Client: My target is small ribosomal subunit protein bS6 from Thermodesulfobacteriota: MRRYETIYILRPTMSENEITAVIENTNTILGTEGGQMISLDKWGVRTLAYEIKKETLGYYVYCDYACDPDNVIEMERRFRIDDSVMKYMTVKLEESIDEEGIVSARGEYEAAAIAAAKRAAEASDQEEDLDEDDTLDDDDVEND

The starting binder is a nanobody: EVQLVESGGGLVQAGGSLRLSCVASGITDDIYYMAWYRQPPGNERDWVATIRSYYTSYADSVKGRFTVSRDNAKNTLYLQMNSLEPEDTATYYCWDLLGMIWGQGTLVTVSS

Co-folded model of the target and the binder:
């Protein structure tokens, strides 16, 4: 299998259910014949770098995946006839990736997410500790 | 509106270092999704490294030797290349995922 990344831009006026339907259908196509998603990220509505089909906003979807090239061909064929898809682009990341490579790539995304959540949790705990220090400051006569 | 301009390429001996820069104009976002690719002579464009808001990733062939970073104040993406090998010879391209746009490229030649 080859590793690819695809970014596609949906019309900004689509409902959440319509957006979900496009994403799920796309994932089904990419998953054909043992294709595997490595990461999917919904970047949401953003200002376009340039106007596309008279829109200045678009809903961005990013995916990193491993599949047979035929899955990419079918996904892009569907995008070309789907009016809700304003633009898409696929770039090959790796000519060949095996199961170990897929597990490793997923692990890198997971490790980054865990580290981000840990830093957020530590910052939140630190903020709560500072708020609770108001009680300690009331009892602590060392404040100048 | 979006433009990417790479610089810093040149001729370097094997074992040497270079730092590439990619200046982005017309891009303003809270989250950067940019990458470096390279195209060896006569070959397809290969992925090198990606930087995201909270995540960096590297192709196996460059792990430990290359570091991607960014300076948001200057809208500049960097690629620090150390321990260069002749196989690193390529035109290096900056890629902005949100704008779906490539830079013009900067040539790196690593001599033995």
């Amino acid at each position: 299998m080859r590793r690819y990344e695809t970014i596609y831009i949906l019309r900004p006026t689509m409902s959440e259910n319509e957006i979900t339907a496009v994403i799920e259908n796309t994932n089904t196509i990419l998953g054909t014949e043992g294709g595997q998603m490595i990461s999917l990220d919904k970047w949401g509505v953003r200002t376009l770098a340039y106007e596309i089909k008279k829109e200045t906003l678009g809903y961005y979807v990013y995916c990193d995946y491993a599949c047979d090239p035929d899955n990419v061909i079918e996904m892009e064929r569907r995008f070309r006839i789907d009016d809700s898809v304003m633009k898409y682009m696929t770039v090959k990341l790796e000519e060949s990736i095996d199961e170990e490579g897929i597990v490793s790539a997923r692990g890198e995304y997971e490790a980054a997410a865990i580290a981000a959540a840990k830093r957020a949790a530590e910052a939140s705990d630190q903020e709560e500790d500072l708020d609770e220090d108001d009680t300690l400051d009331d009892d602590d006569v060392e404040n100048d | 509106e979006v433009q990417l301009v790479e610089s810093g390429g040149g001729l370097v001996q094997a074992g040497g270092s270079l730092r590439l820069s990619c200046v982005a104009s017309g891009i303003t976002d809270d989250i950067y999704y940019m990458a470096w690719y390279r195209q060896p002579p006569g070959n397809e464009r290969d992925w090198v490294a990606t930087i995201r808001s909270y995540y960096t990733s590297y192709a196996d062939s460059v792990k430990g030797r290359f570091t991607v970073s960014r300076d948001n104040a200057k809208n500049t993406l960097y690629l620090q290349m150390n321990s260069l090998e002749p196989e690193d010879t390529a035109t290096y391209y900056c890629w902005d995922l949100l704008g779906m746009i490539w830079g013009q490229g900067t040539l790196v030649t690593v001599s033995s």

How does it sit?

Consultant: The structures and binding outcomes here are all computed predictions, not measurements. Numbering runs sequentially along each chain, with no antibody scheme.

CDR3 lays Trp95, Leu97, Leu98 and Met100 across the target's strands, covering Ile7, Trp43, Tyr60, Tyr62 and Met89, among others. In CDR1, Asp29 forms a salt bridge with target Arg46, and Tyr33 hydrogen-bonds to target Trp43. CDR2 meets a target helix around Tyr109.

Client: Which binds more strongly, the L98F mutant or the starting design?

Consultant: The starting design, by prediction. Binder Leu98 rests against target Trp43 and Tyr60, with a backbone hydrogen bond to the latter. The larger phenylalanine also reaches target Arg46, but that bond disappears, as does the one from binder Tyr33 to target Trp43. Leucine stays.

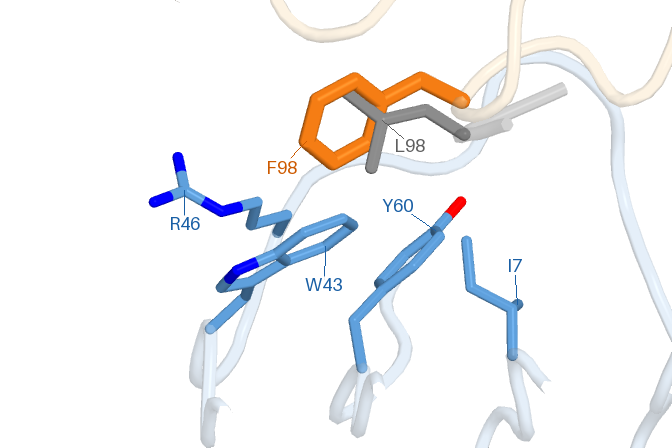
L98F beside target Trp43, Arg46 and Tyr60, with the old side chain gray, the new one orange and target residues blue. Dashes in these pictures mark polar contacts in a single prediction; the text counts only contacts that most of the models share.

Client: Would T56I be a gain or a loss?

Consultant: A predicted gain, making this the best design so far. Neither side chain at this CDR2 position holds a steady target contact. Elsewhere, binder Arg52 gains packing against target Trp43 and binder Leu97 against target Ile7, while two hydrogen bonds go. The contacts offer no clear explanation.

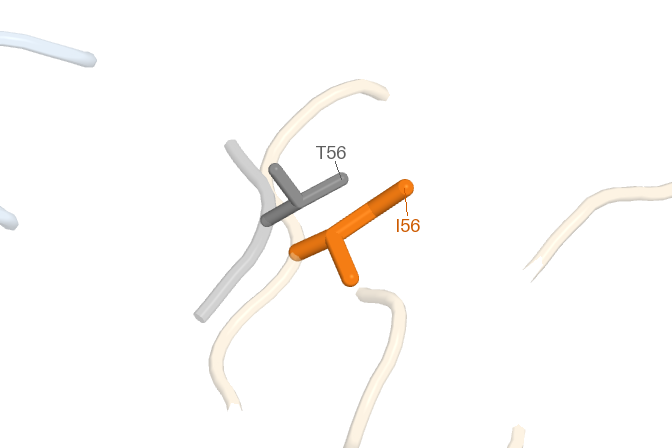
T56I, with no target residue near enough to draw.

Client: Imagine adding L97P. How would affinity compare?

Consultant: Predicted affinity is far lower, so Leu97 stays. It touches target Ile7, Trp43 and Tyr62, whereas proline reaches only Ile7. Proline probably covers too little of this hydrophobic patch, and may also constrain CDR3.

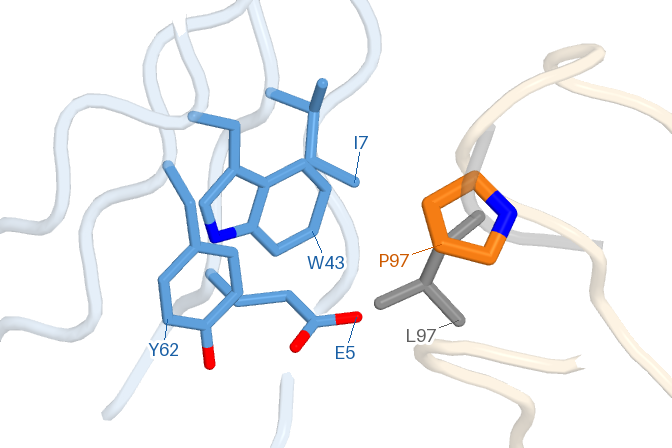
L97P among target Glu5, Ile7, Trp43 and Tyr62.

Client: Judge G99A: does binding drop?

Consultant: No, it is predicted to climb, and G99A joins T56I. Both glycine and alanine make a backbone hydrogen bond to target Tyr50, though the pose shifts. Alanine may steady CDR3 by limiting its backbone freedom.

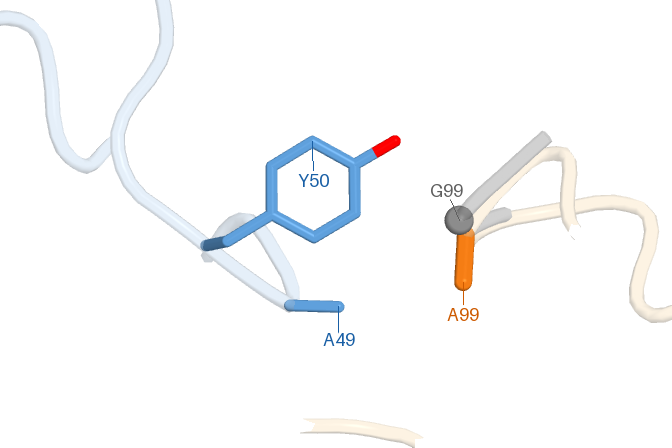
G99A beside target Ala49 and Tyr50.

Client: On that background, how does L98F rank against the best design so far?

Consultant: The mutant is again predicted to bind more weakly and is set aside. Phenylalanine adds contact with target Arg46 and this time keeps the backbone bond to target Tyr60, so losing that bond cannot explain both results. Binder Tyr33 loses its hold on Arg46, suggesting that the two rings interfere.

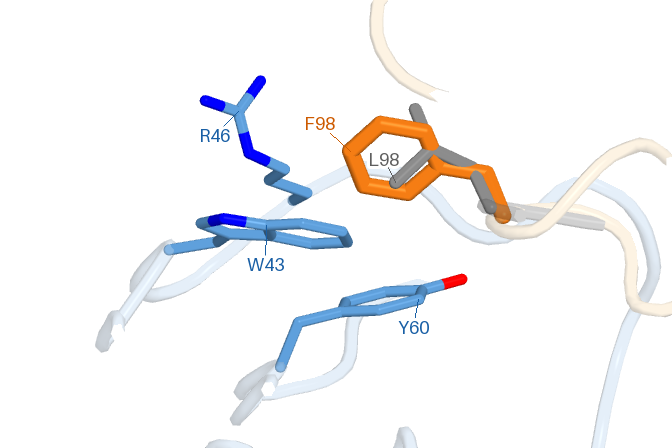
L98F with target Trp43, Arg46 and Tyr60.

Client: Is Y32L/R52P/L97N/L98T a gain or a loss?

Consultant: A large predicted loss, with no reliable pose to inspect. Beforehand, binder Tyr32 has no steady contact, Arg52 lies against target Trp43, Tyr62 and Tyr109, and both leucines cover the strands. Polar replacements in CDR3 or proline in CDR2 could each hurt, but their effects cannot be separated.

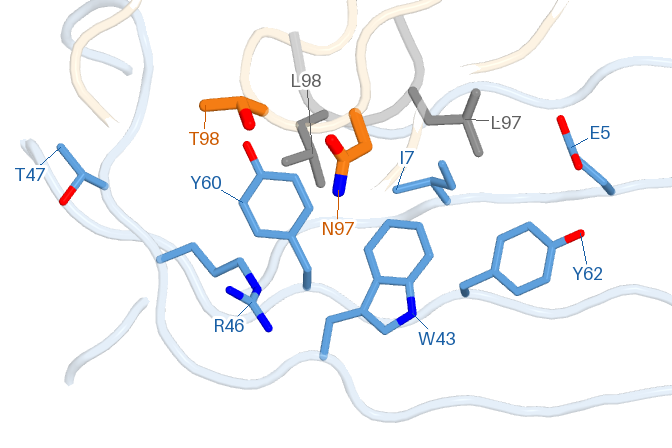
The L97N/L98T changes near target Ile7, Trp43, Tyr60 and Tyr62.

Client: Suppose the only change is Y58Q. What happens to affinity?

Consultant: It is expected to stay roughly the same. Neither residue at this CDR2 position steadily touches the target, which may explain the tolerance. Tyr58 is retained.

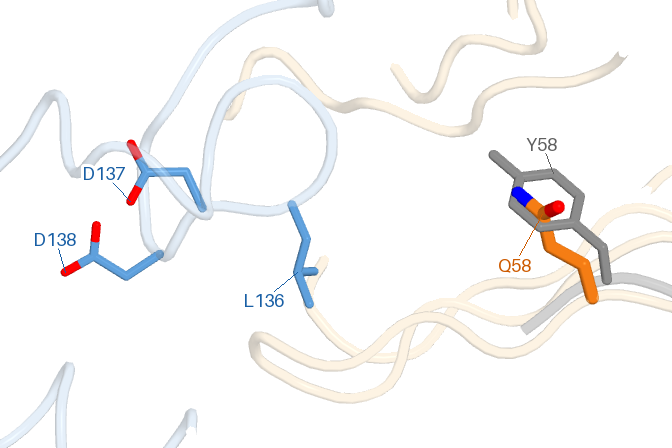
Y58Q near target Leu136, Asp137 and Asp138.

Client: Does binding drop with Y54K/S57I/L98N/M100A?

Consultant: Yes, sharply in the prediction, and the mutant cannot be placed with confidence. In the best design so far, Ser57 has no steady contact, but Tyr54 meets target Ala116 and Arg119, Leu98 meets target Trp43 and Tyr60, and Met100 spans target Ile7, Ile9, Lys87, Tyr88 and Met89. Removing so much packing plausibly hurts, though no single change can be blamed.

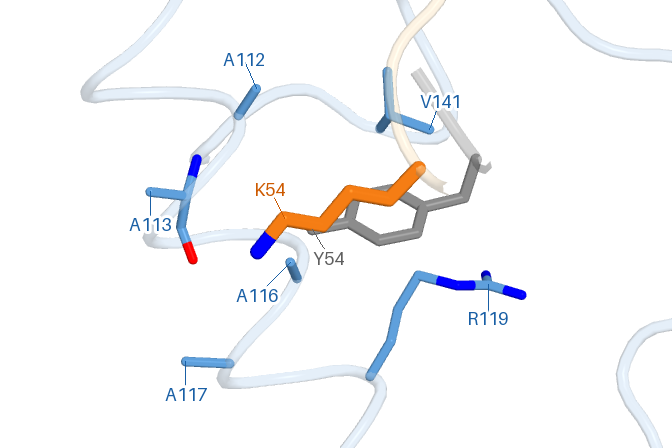
Y54K laid onto the earlier design's pose, near target Ala112, Ala116 and Arg119.

Client: Which is stronger, L97V or the best design so far?

Consultant: The best design so far, by a wide predicted margin. Valine keeps target Ile7 but trades Tyr62 for Trp43. The pose shifts, and binder Tyr33 leaves target Arg46 for Glu5 and Tyr62. Hydrophobicity alone seems insufficient here; leucine's reach and shape probably matter.

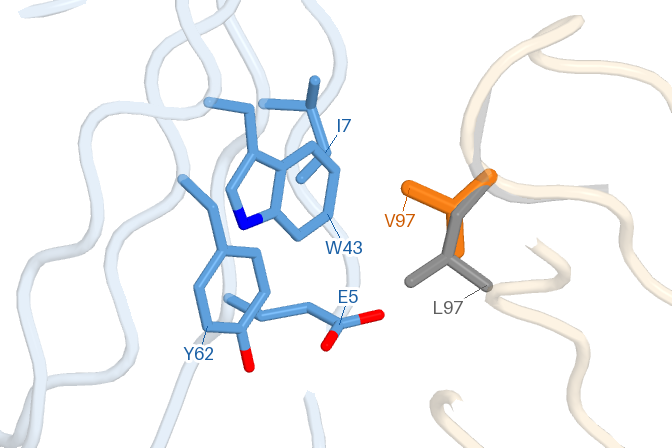
L97V among target Glu5, Ile7, Trp43 and Tyr62.

Client: Would I56Y be a gain or a loss?

Consultant: Neither, as modelled, so Ile56 stays. By now it touches target Leu136, and tyrosine gives that up as the pose shifts. That contact appears dispensable.

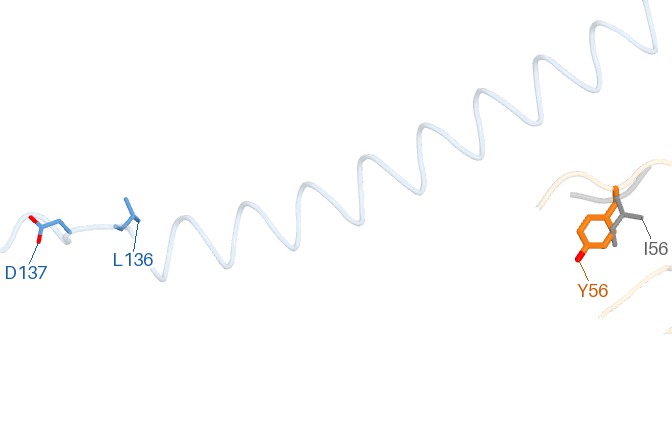
I56Y near target Leu136 and Asp137.

Client: Picture a mutant with just Y33T added. How does its affinity compare?

Consultant: Its computed affinity is lower. Binder Tyr33 lies against target Trp43 and Arg46 and hydrogen-bonds to the arginine, while the shorter threonine keeps only Trp43. The shifted pose also parts binder Lys63 from target Glu108 and binder Met100 from target Met89, so the cost may extend beyond CDR1.

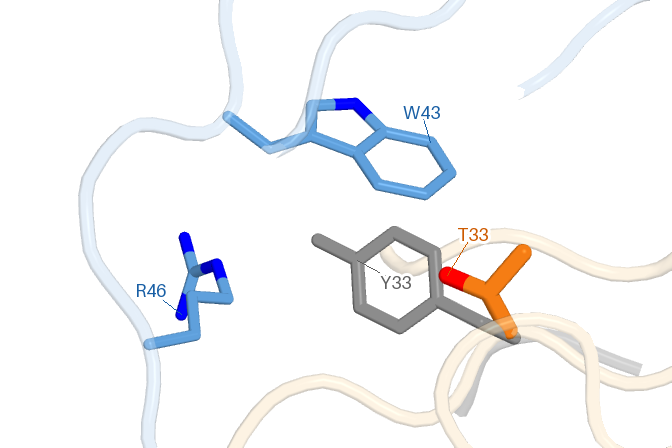
Y33T beside target Trp43 and Arg46.

Client: Judge Y33G/I51V/Y54S/Y58E: does binding fall?

Consultant: Yes, predicted binding falls, and none of these is kept. Glycine gives up target Trp43 and Arg46, and serine only grazes the helix where Tyr54 rests. Binder positions 51 and 58 lack steady contacts before and after. The missing rings at 33 and 54 are plausible causes, though not isolated here.

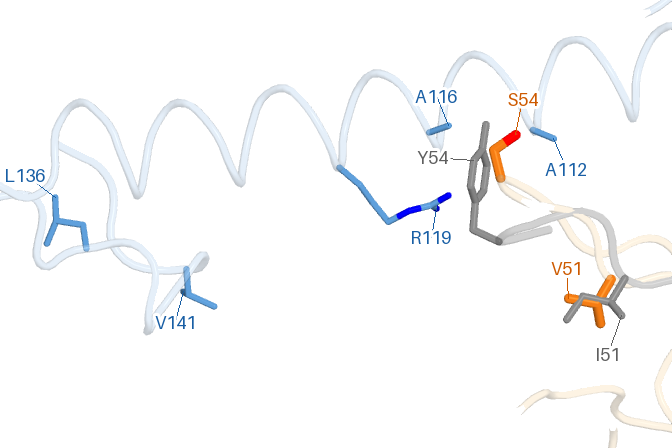
The I51V/Y54S changes with target Ala112, Ala116 and Arg119.

Client: Rank Y33H/R52S/S53G/L98F against the best design so far.

Consultant: The mutant is predicted to bind more strongly, and all four changes carry forward. His33 hydrogen-bonds to target Glu5 and sits against Trp43 and Tyr62, while binder Phe98 covers target Trp43, Arg46 and Tyr60. In CDR2, Ser52 gives up arginine's packing and Gly53 makes no steady contact. The pose shifts, bringing binder Ile31 against target Arg46.

L98F alone fares worse both times, so its setting seems to matter. Perhaps histidine leaves room for phenylalanine beside Arg46, but the credit belongs to the group.

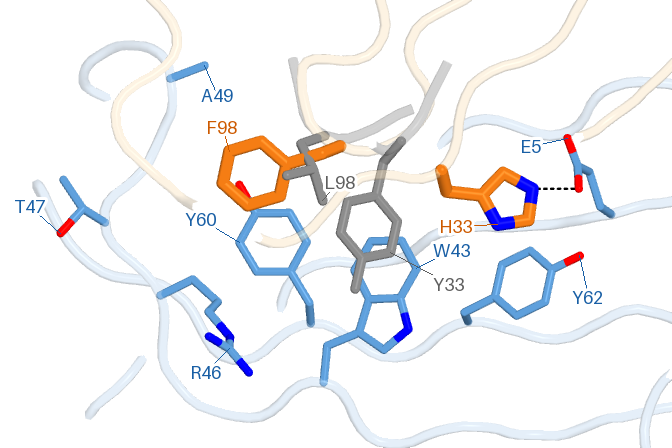
The Y33H/L98F changes among target Glu5, Trp43, Arg46, Tyr60 and Tyr62.

Client: From there, is L97R a gain or a loss?

Consultant: A predicted loss. Arginine keeps leucine's contacts with target Ile7 and Tyr62, adding a salt bridge to Glu5 and a hydrogen bond to Tyr62. However, binder His33 loses its bond to Glu5, and binder Asp29 and Ile31 lose target Arg46. The new charge pair seems to cost more than it supplies.

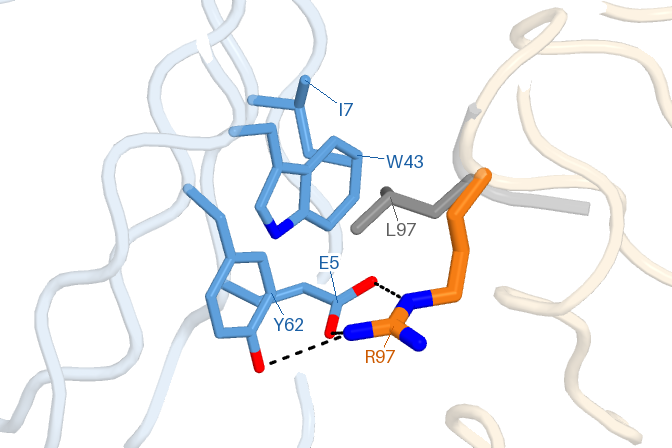
L97R among target Glu5, Ile7, Trp43 and Tyr62.

Client: Imagine I51V/Y54S/I56D/L97F instead. How would affinity compare?

Consultant: It is predicted to be far lower. Phe97 adds target Glu5 and Trp43 to leucine's contacts, but binder Asp29 and Ile31 again lose target Arg46. Binder Ser54 only brushes the helix, and Val51 and Asp56 make no steady contact. Crowding at 97 and lost helix packing could both contribute.

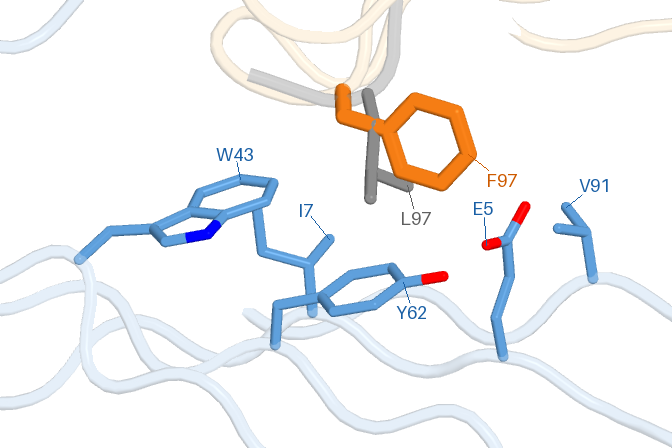
L97F among target Glu5, Ile7, Trp43, Tyr62 and Val91.

Client: Which design comes out best overall?

Consultant: The one carrying Y33H/R52S/S53G/T56I/L98F/G99A, which has a confidently modelled interface and is predicted to bind far better than the start: EVQLVESGGGLVQAGGSLRLSCVASGITDDIYHMAWYRQPPGNERDWVATISGYYISYADSVKGRFTVSRDNAKNTLYLQMNSLEPEDTATYYCWDLFAMIWGQGTLVTVSS

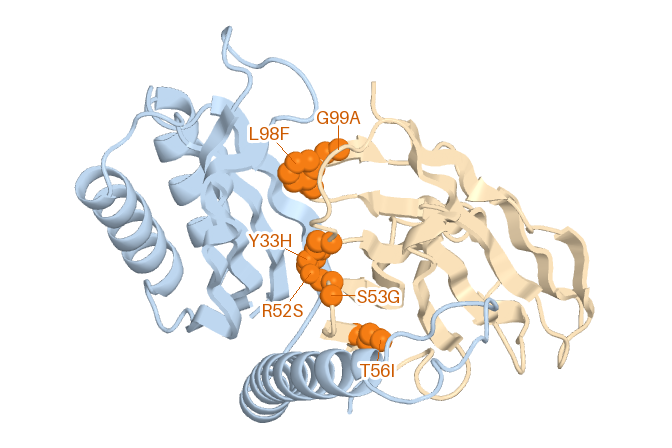
The final complex, with the target pale blue, the binder pale orange and side chains that differ from the start as orange spheres.

Client: What does this target want from a binder?

Consultant: The predictions favor hydrophobic CDR3 coverage of its strands. The clearest preference is binder Leu97 against target Ile7 and Tyr62, where proline, valine and arginine each do worse. Binder Trp95 and Met100 extend that coverage, though neither is changed alone. Position 98 suits leucine, or phenylalanine when accompanied by Y33H/R52S/S53G, and alanine beats glycine at 99.

Around that core, they favor a ring that can hydrogen-bond at binder position 33, isoleucine or tyrosine at 56, and probably Tyr54 against the helix. The best design also pairs binder Asp29 with target Arg46 and binder Glu44 with target Lys92. The predictions argue against making the CDR3 patch polar, cutting position 33 down to a small side chain, or adding contacts that displace those of neighboring residues.